# Fitting a helical minibinder to a plasmid stabilization protein

Protein surfaces that mix oily and charged groups pose a chemical problem. Covering a hydrocarbon side chain is usually favorable, but covering a polar group strips away its water, a cost that needs repaying with a well-placed partner. The target here, a plasmid stabilization system protein from Alphaproteobacteria, presents such a mixture across its helices, strands and loops.

Target sequence: MVRLTRSAAFLDDLKNTLRTSEESWGRDGRVRYALLVTRALNDLAGDPSRNGVREVSGRPGVFGYHLRHSRDAVPTGHRIGRPRHVVFFQLGDDQQVVRLLRLLHDRMLPSLWMASGDDVL

Starting binder, 67 residues: EKEVEEFKKLSSEERAKKLKKLLKKIDKQYKKYAKKNKSGKLTKKQEKAFNKKVELALKFLIIMLED

Predicted complex (target, then binder):
């Protein structure tokens, strides 16, 4: 399991997303999103090259992981519709560290994230 | 709440170890609940207990990330 670190921007992104989830879906929605994020970070710490991890075009060493790829670890009754957020991170120290950079809604980065994705088309 | 205050008193290394342990407990409990319930759905009681652990883990994570 690799070590997780984060930027200040990631922490702000997480806090904003949890607040938005609670405003939209109540405490239950906040908790379900928190479960999804916790699962995603655990999955990345266990295998930062797991299925769903994609290198960001034009930024070597920067990766994105869409939270939908950890959705299956959450039972159907606890899912937040369609997860729409991507964890952006770097690998450091010869892949011994995951540096969490941003947690962004996928519509906020369609050109960078979706350059090779089929969902835009 | 008392668990959050005790967590804040830990060193950075102790915090990381404690959070990893809690995440492992959450994963084990989730798998146990899912196996016990054929549908993969938690009961209301199981859900409430599970959500409490998830909220605790999130609080720990935020404290570590703010450091």
């Amino acid at each position: 399991m690799v070590r997780l670190t984060r930027s200040a921007a990631f922490l702000d992104d997480l806090k904003n997303t949890l607040r938005t989830s609670e405003e939209s879906w109540g405490r239950d929605g906040r908790v379900r999103y928190a479960l999804l994020v916790t699962r995603a970070l655990n999955d990345l710490a266990g295998d930062p090259s797991r299925n769903g991890v994609r290198e960001v075009s034009g930024r070597p060493g920067v990766f994105g992981y869409h939270l939908r790829h950890s959705r299956d670890a959450v039972p159907t009754g606890h899912r937040i519709g369609r997860p729409r957020h991507v964890v952006f991170f770097q690998l450091g120290d010869d892949q011994q560290v995951v540096r969490l950079l941003r947690l962004l809604h996928d519509r906020m980065l369609p050109s960078l994230w979706m350059a090779s994705g089929d969902d835009v088309l | 709440e008392k668990e959050v205050e005790e967590f804040k008193k830990l060193s950075s290394e102790e915090r990381a170890k404690k959070l990893k342990k809690l995440l492992k407990k959450i994963d084990k409990q989730y798998k146990k609940y899912a196996k016990k319930n054929k549908s993969g759905k938690l009961t209301k009681k199981q859900e409430k207990a599970f959500n409490k652990k998830v909220e605790l883990a999130l609080k720990f994570l935020i404290i570590m990330l703010e450091d």

Every structure and effect on binding below is a computed estimate, and none has been measured. Each trial alters the binder and is compared with the best design so far. The starting design has no reliably modelled position on the target, so its contacts are unknown.

## The binder's third helix

Trial 1. What happens with asparagine in place of Leu61 and tyrosine in place of Leu65? Neither binder leucine has a known partner at this stage.

Prediction: The variant underperforms in silico. Its placement remains uncertain, so contacts offer no explanation, and the two replacements cannot be judged separately.

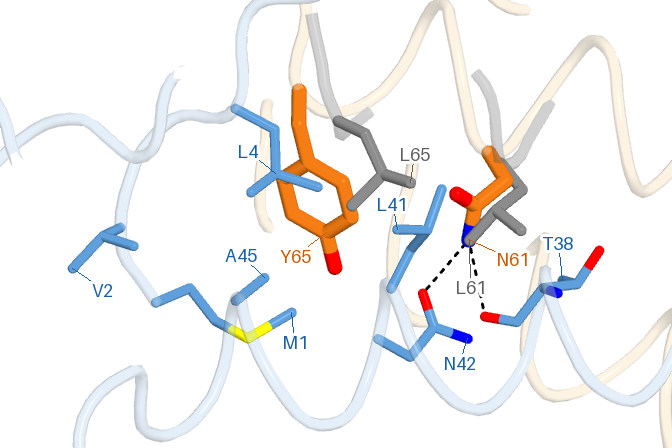
Asparagine in place of Leu61 and tyrosine in place of Leu65 near target Leu4, Thr38 and Leu41, with the old binder laid onto the new pose (old side chains gray, new ones orange, target residues blue). These views use one predicted model apiece and draw its polar contacts as dashes; the text counts only contacts that most of the models share.

Trial 2. How does glutamate in place of Leu61 fare on its own? It puts a negative charge where the binder has a hydrocarbon side chain.

Prediction: Predicted binding is reduced. There is still no dependable pose to interpret, though a charge would be costly if this position needs to be buried.

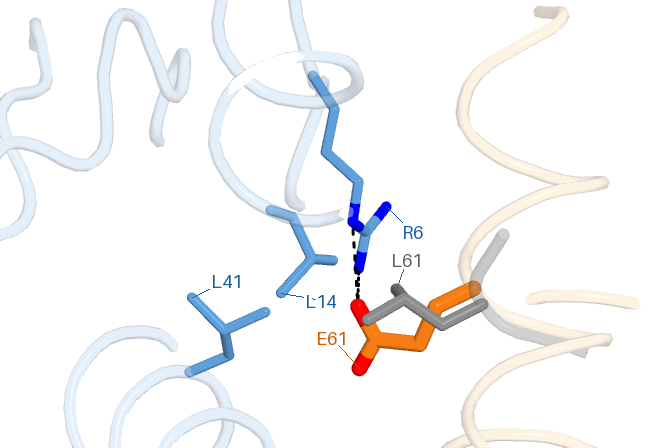
Glutamate in place of Leu61, with target Arg6, Leu14 and Leu41.

Trial 3. What about tyrosine in place of Glu47, near the start of the same helix? The glutamate's contacts are also unknown.

Prediction: This replacement is predicted to strengthen binding, and the variant becomes the best design so far. The binder now has a credible pose, in which Tyr47 hydrogen bonds to target Asp28. A glutamate would tend to repel that aspartate, whereas tyrosine can donate a hydrogen bond to it, which plausibly explains the gain.

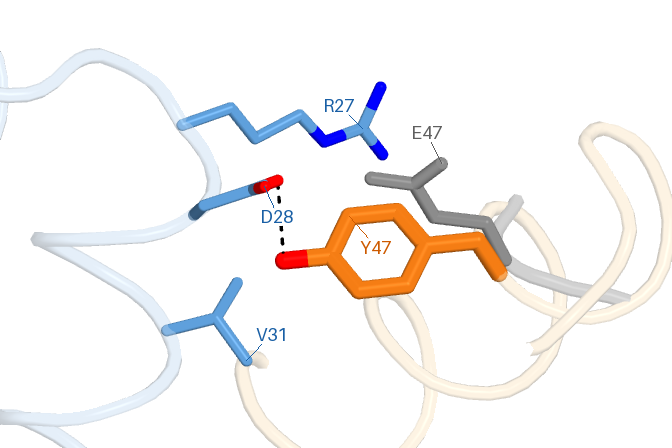
Tyrosine in place of Glu47 near target Arg27, Asp28 and Val31, with the old binder laid onto the new pose.

## Around the target's Thr38 and Pro75

Trial 4. What does glutamine in place of Leu23 do? This leucine, in the binder's second helix, rests against target Thr38 and Asn42.

Prediction: The variant is predicted to bind more weakly, and its position on the target becomes uncertain. Although both partners are polar, leucine probably fits against their carbon atoms in a way that a flexible, water-loving glutamine does not.

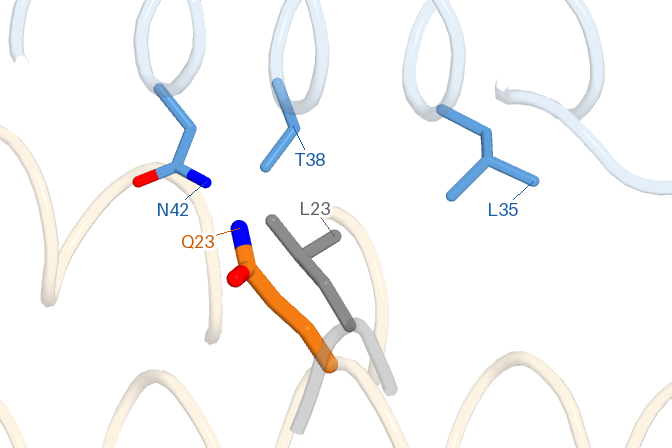
Glutamine in place of Leu23, with target Leu35, Thr38 and Asn42.

Trial 5. What follows from histidine in place of Tyr30? Further along the second helix, this tyrosine lies against the target loop containing Pro75, Gly77 and His78.

Prediction: Predicted binding is essentially unchanged, and Tyr30 stays. Histidine keeps only the Pro75 contact, which suggests that a smaller ring against the proline is sufficient.

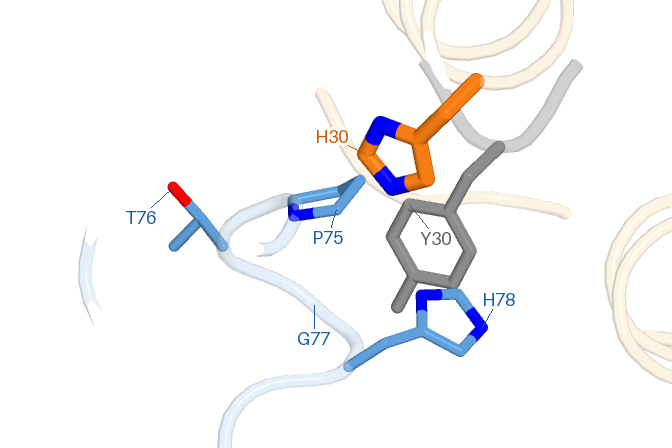
Histidine in place of Tyr30, with target Pro75, Thr76, Gly77 and His78.

Trial 6. How does the binder respond to aspartate in place of Leu61? In the pose now available, this leucine sits against target Thr38 and Leu41.

Prediction: The replacement is predicted to be severely damaging, and no convincing pose remains. Aspartate holds its charge close to the backbone, and the target's leucine cannot compensate it for lost water. The same mismatch could explain the glutamate in trial 2.

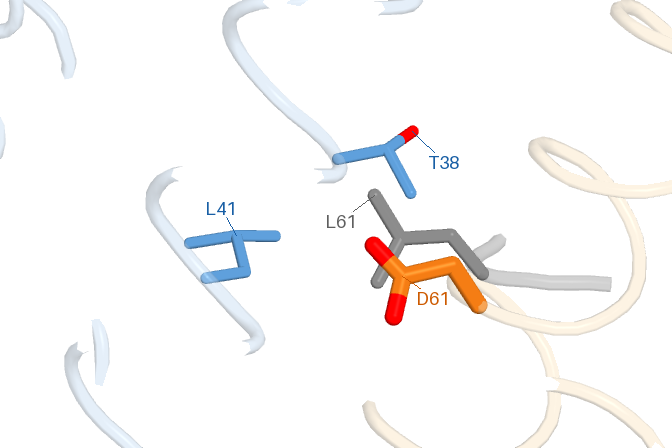
Aspartate in place of Leu61, with target Thr38 and Leu41.

Trial 7. What is the effect of glycine in place of Leu23? This removes the side chain that meets target Thr38 and Asn42.

Prediction: The variant underperforms in silico and cannot be placed reliably. Glycine may loosen the helix, but since glutamine also does worse here, the likelier common cause is the loss of leucine's nonpolar packing.

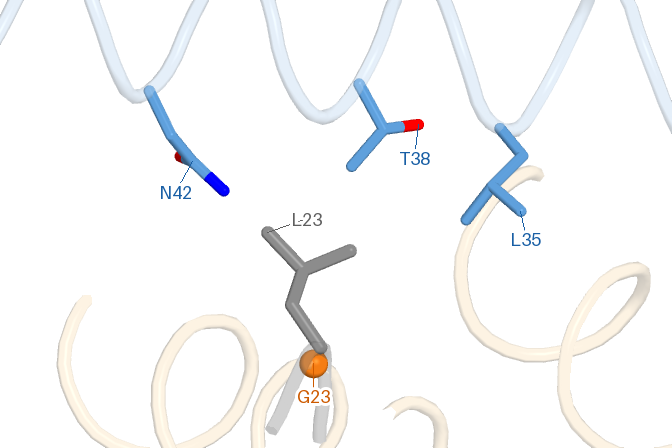
Glycine in place of Leu23, with target Leu35, Thr38 and Asn42.

## Where the third helix meets the target's strands and helices

Trial 8. What changes with methionine in place of Leu65? The binder's leucine touches Leu4 and Arg6 on a target strand, and its backbone hydrogen bonds to Arg6.

Prediction: Methionine is predicted to be tolerated, with no clear gain, so Leu65 stays. It keeps the packing against Leu4 and Arg6 and also reaches target Phe10 and Leu100. However, the backbone hydrogen bond disappears, binder Leu19 leaves target Thr38, and binder Leu58 leaves target Leu18. The gains and losses may cancel.

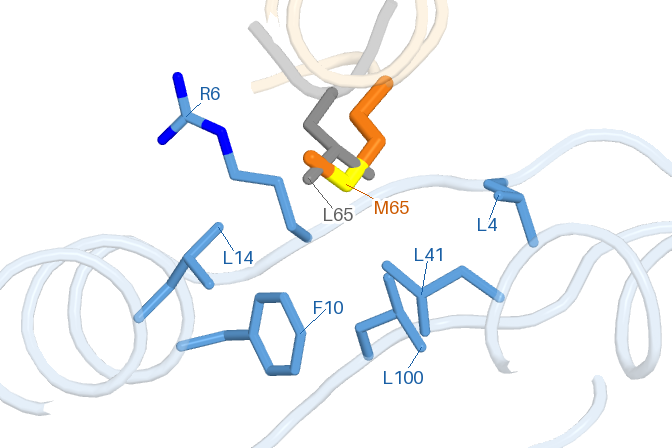
Methionine in place of Leu65, with target Leu4, Arg6, Phe10, Leu14, Leu41 and Leu100.

Trial 9. What comes of threonine in place of Asn51 together with asparagine in place of Leu61? Asn51 contacts target Val31, while Leu61 covers target Thr38 and Leu41.

Prediction: The pair is predicted to weaken binding, leaving the pose unresolved. Another polar residue at binder position 61 fits the earlier pattern, but threonine, whose branching suits helices poorly, could also contribute.

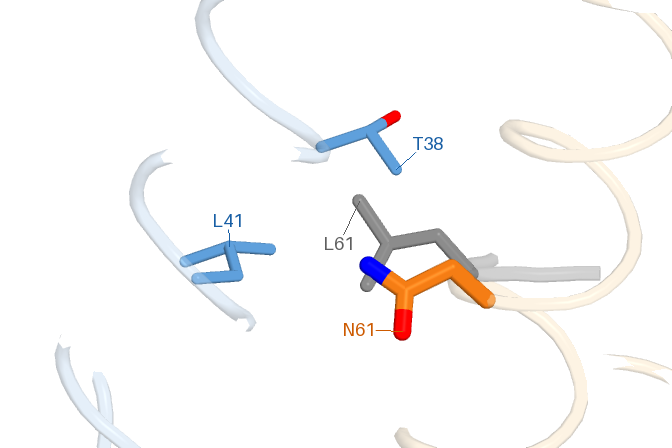
Asparagine in place of Leu61, with target Thr38 and Leu41.

Trial 10. How does phenylalanine in place of Leu65 compare? Here an aromatic ring replaces the binder side chain lying against target Leu4 and Arg6.

Prediction: Predicted binding is reduced, and the binder loses its well-defined placement. Flexible methionine is tolerated here, so the obstacle may be the ring's rigid shape. That would also fit the tyrosine in trial 1, although it is not tested alone.

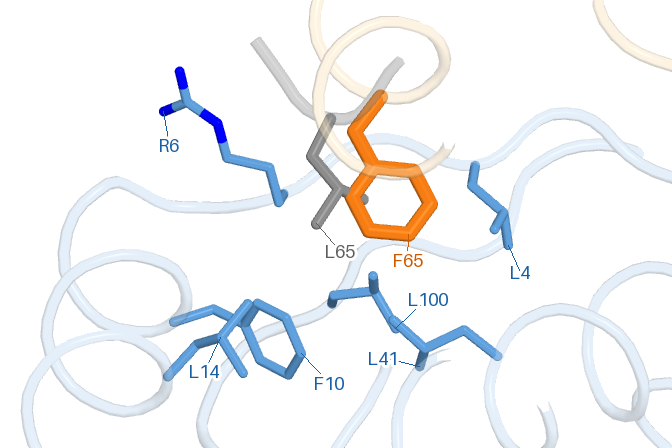
Phenylalanine in place of Leu65, with target Leu4, Arg6, Phe10, Leu14, Leu41 and Leu100.

Trial 11. What happens with isoleucine in place of both Glu55 and Leu58? Glu55 forms a salt bridge with target Arg30, and Leu58 nestles against target Leu18 and Ala34.

Prediction: This variant is predicted to bind far more weakly, with no trustworthy pose. It gives up a charge pair and adds side chains that branch close to the backbone, which may fit the surface poorly. Either replacement, or both, could be responsible.

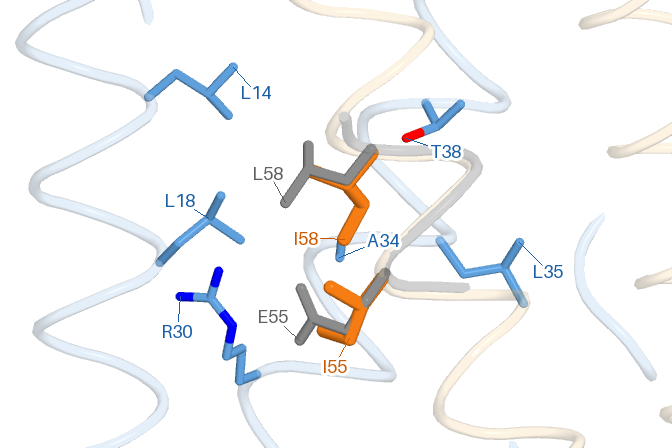
Isoleucine in place of Glu55 and Leu58 near target Leu14, Leu18, Arg30 and Ala34, with the variant laid onto the earlier design's pose.

## The binder's loop and the helices on either side

Trial 12. What does glycine in place of Lys41 do? This lysine, in the loop between the binder's second and third helices, has no consistent target partner.

Prediction: Predicted binding is about the same, and the replacement is not kept. Glycine makes no lasting contact either, so this side chain probably matters little. Elsewhere, binder Leu65 picks up target Leu100 without evident benefit.

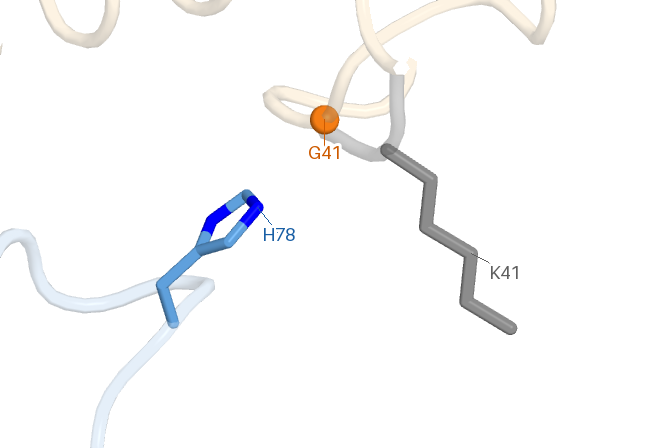
Glycine in place of Lys41, with target His78.

Trial 13. What results from asparagine in place of Asp27 and phenylalanine in place of Leu58? Asp27, in the second helix, forms a salt bridge with target Arg39. Leu58 touches target Leu18 and Ala34.

Prediction: The variant outperforms the best design so far by a wide margin in silico, and both replacements are carried forward. Asn27 hydrogen bonds to the backbone of target Ala73 and rests on Pro75, while Phe58 keeps leucine's partners and adds target Leu14. The ring probably fills this nonpolar patch more fully, and the amide can donate a hydrogen bond that aspartate cannot, but their shares of the gain are unknown.

Binder Asn51 also gains a hydrogen bond to target His78. Meanwhile, binder Tyr30 loses contact with His78, and the Leu65 backbone loses its bond to target Arg6. The salt bridges to target Arg39 and Arg30 both vanish, so neither appears essential.

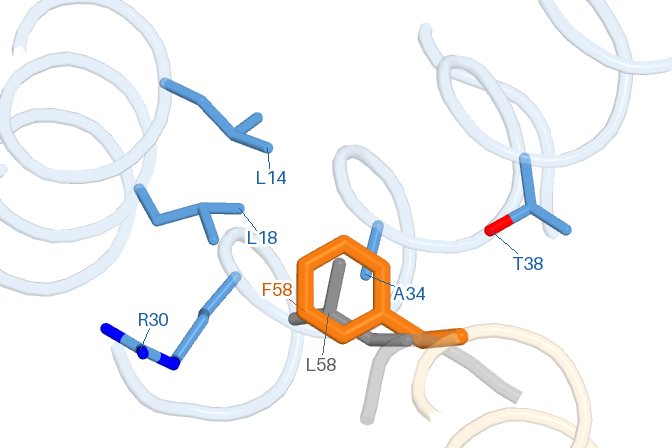
Phenylalanine in place of Leu58, with target Leu14, Leu18, Arg30, Ala34 and Thr38.

Trial 14. What about valine in place of Ile26, histidine in place of Tyr30 and glutamate in place of Gly40? Ile26 only grazes target Leu35 and Pro75. Tyr30 lies against target Pro75 and Gly77 and hydrogen bonds to the Gly77 backbone, while Gly40, in the binder's loop, has no regular partner.

Prediction: The combination is predicted to be tolerated without improving binding, and it is set aside. Val26 just brushes Leu35, His30 keeps only Pro75, and Glu40 reaches target Thr76. These changes may be individually minor or may offset one another.

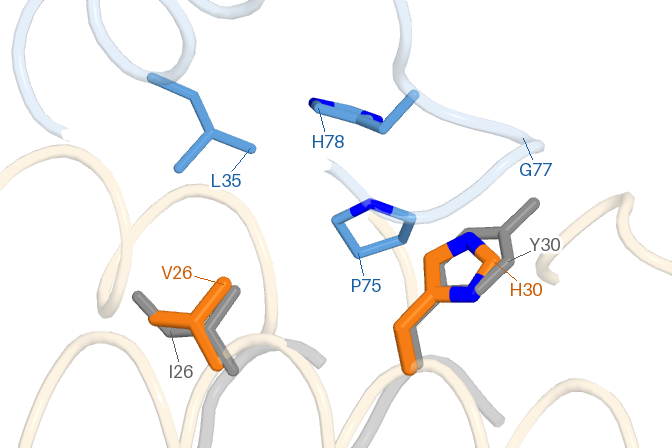
Valine in place of Ile26 and histidine in place of Tyr30, with target Leu35, Pro75, Gly77 and His78.

Trial 15. How does the binder fare with histidine in place of Tyr30, valine in place of Phe50 and valine in place of Leu61? Tyr30 meets target Pro75 and Gly77, Phe50 leans on target His78, and Leu61 touches target Val37, Thr38 and Leu41.

Prediction: Predicted binding is improved, making this the best design so far. His30 contacts Pro75 and His78 and hydrogen bonds to the Gly77 backbone. Val50 still touches His78, and Val61 retains Thr38 and Leu41. Binder Tyr47 trades its hydrogen bond to target Asp28 for bonds to Arg32 and the Gly77 backbone, while binder Leu23 loses target Thr38.

Smaller side chains may let the target's loop settle differently, and valine keeps binder position 61 nonpolar. No single replacement can take the credit, particularly as histidine alone makes little difference in trial 5.

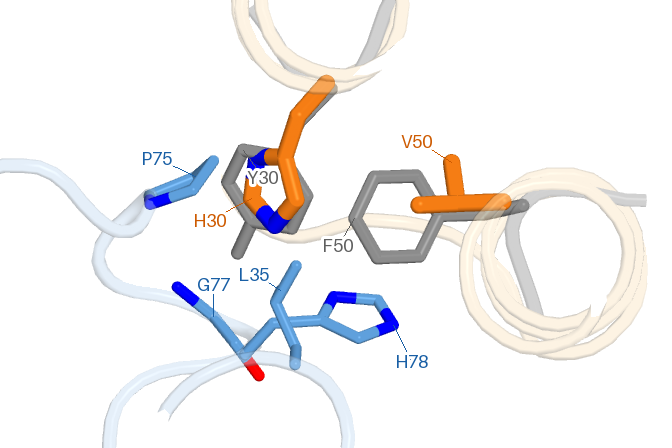
Histidine in place of Tyr30 and valine in place of Phe50, with target Leu35, Pro75, Gly77 and His78.

Trial 16. What is the effect of aspartate in place of Asn51 and methionine in place of Ile62? Asn51 touches target Val31 and hydrogen bonds to His78, while Ile62 makes only glancing contact with target Leu14.

Prediction: The pair is predicted to weaken binding and is not kept. Met62 packs against Leu14, and Asp51 preserves the His78 bond but loses Val31 and sits near the like charge of target Asp28. Repulsion is a plausible cause, although methionine's contribution is not isolated.

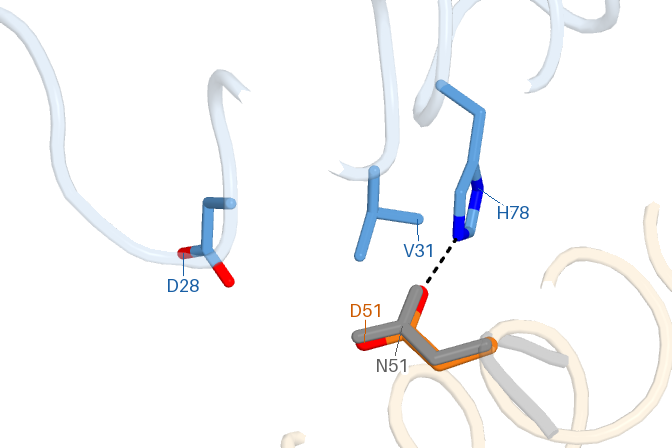
Aspartate in place of Asn51, with target Asp28, Val31 and His78.

## The whole interface

The best design overall comes from trial 15. It carries Asn27, His30, Tyr47, Val50, Phe58 and Val61, has a confidently modelled interface, and is predicted to bind far more tightly than the starting design.

Final binder: EKEVEEFKKLSSEERAKKLKKLLKKINKQHKKYAKKNKSGKLTKKQYKAVNKKVELAFKFVIIMLED

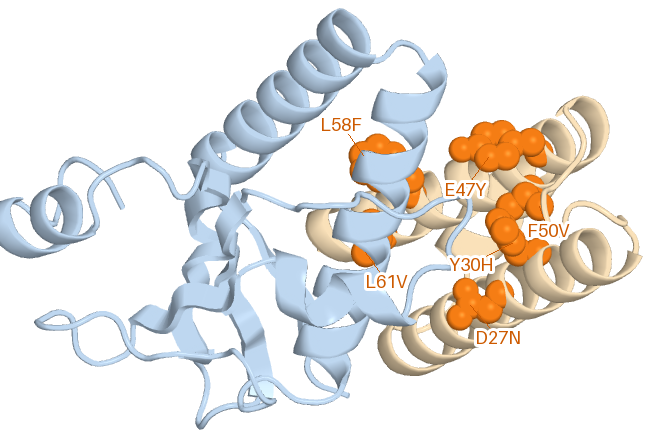
The final complex, with the target pale blue, the binder pale orange and side chains that differ from the start shown as orange spheres.

## What this target wants from a binder

The predictions favor a nonpolar stripe along the binder's third helix. Val54 covers target Val31 and Leu35, Phe58 covers Leu14, Leu18 and Ala34, and Val61 covers Thr38 and Leu41. Leu65 extends the stripe to target Leu4, Arg6, Phe10 and Leu100, where leucine or methionine is preferred to an aromatic ring. On the second helix, binder Leu23 lies against target Arg39 and Asn42, with Leu19 meeting Thr38 and Ala16 meeting Met1.

Around the target's loop from Ala73 to His78, the predictions favor neutral hydrogen-bonding side chains: asparagine at binder positions 27 and 51, histidine or tyrosine at 30, and tyrosine at 47. Binder Val50 adds packing against target His78. Support is most direct for Tyr47, since the other retained replacements arrive in groups.

The predictions argue against charged or polar residues at binder position 61, glutamine or glycine at 23, and phenylalanine at 65. With less certainty, they also discourage negative charge near target Asp28 and paired isoleucines at binder positions 55 and 58.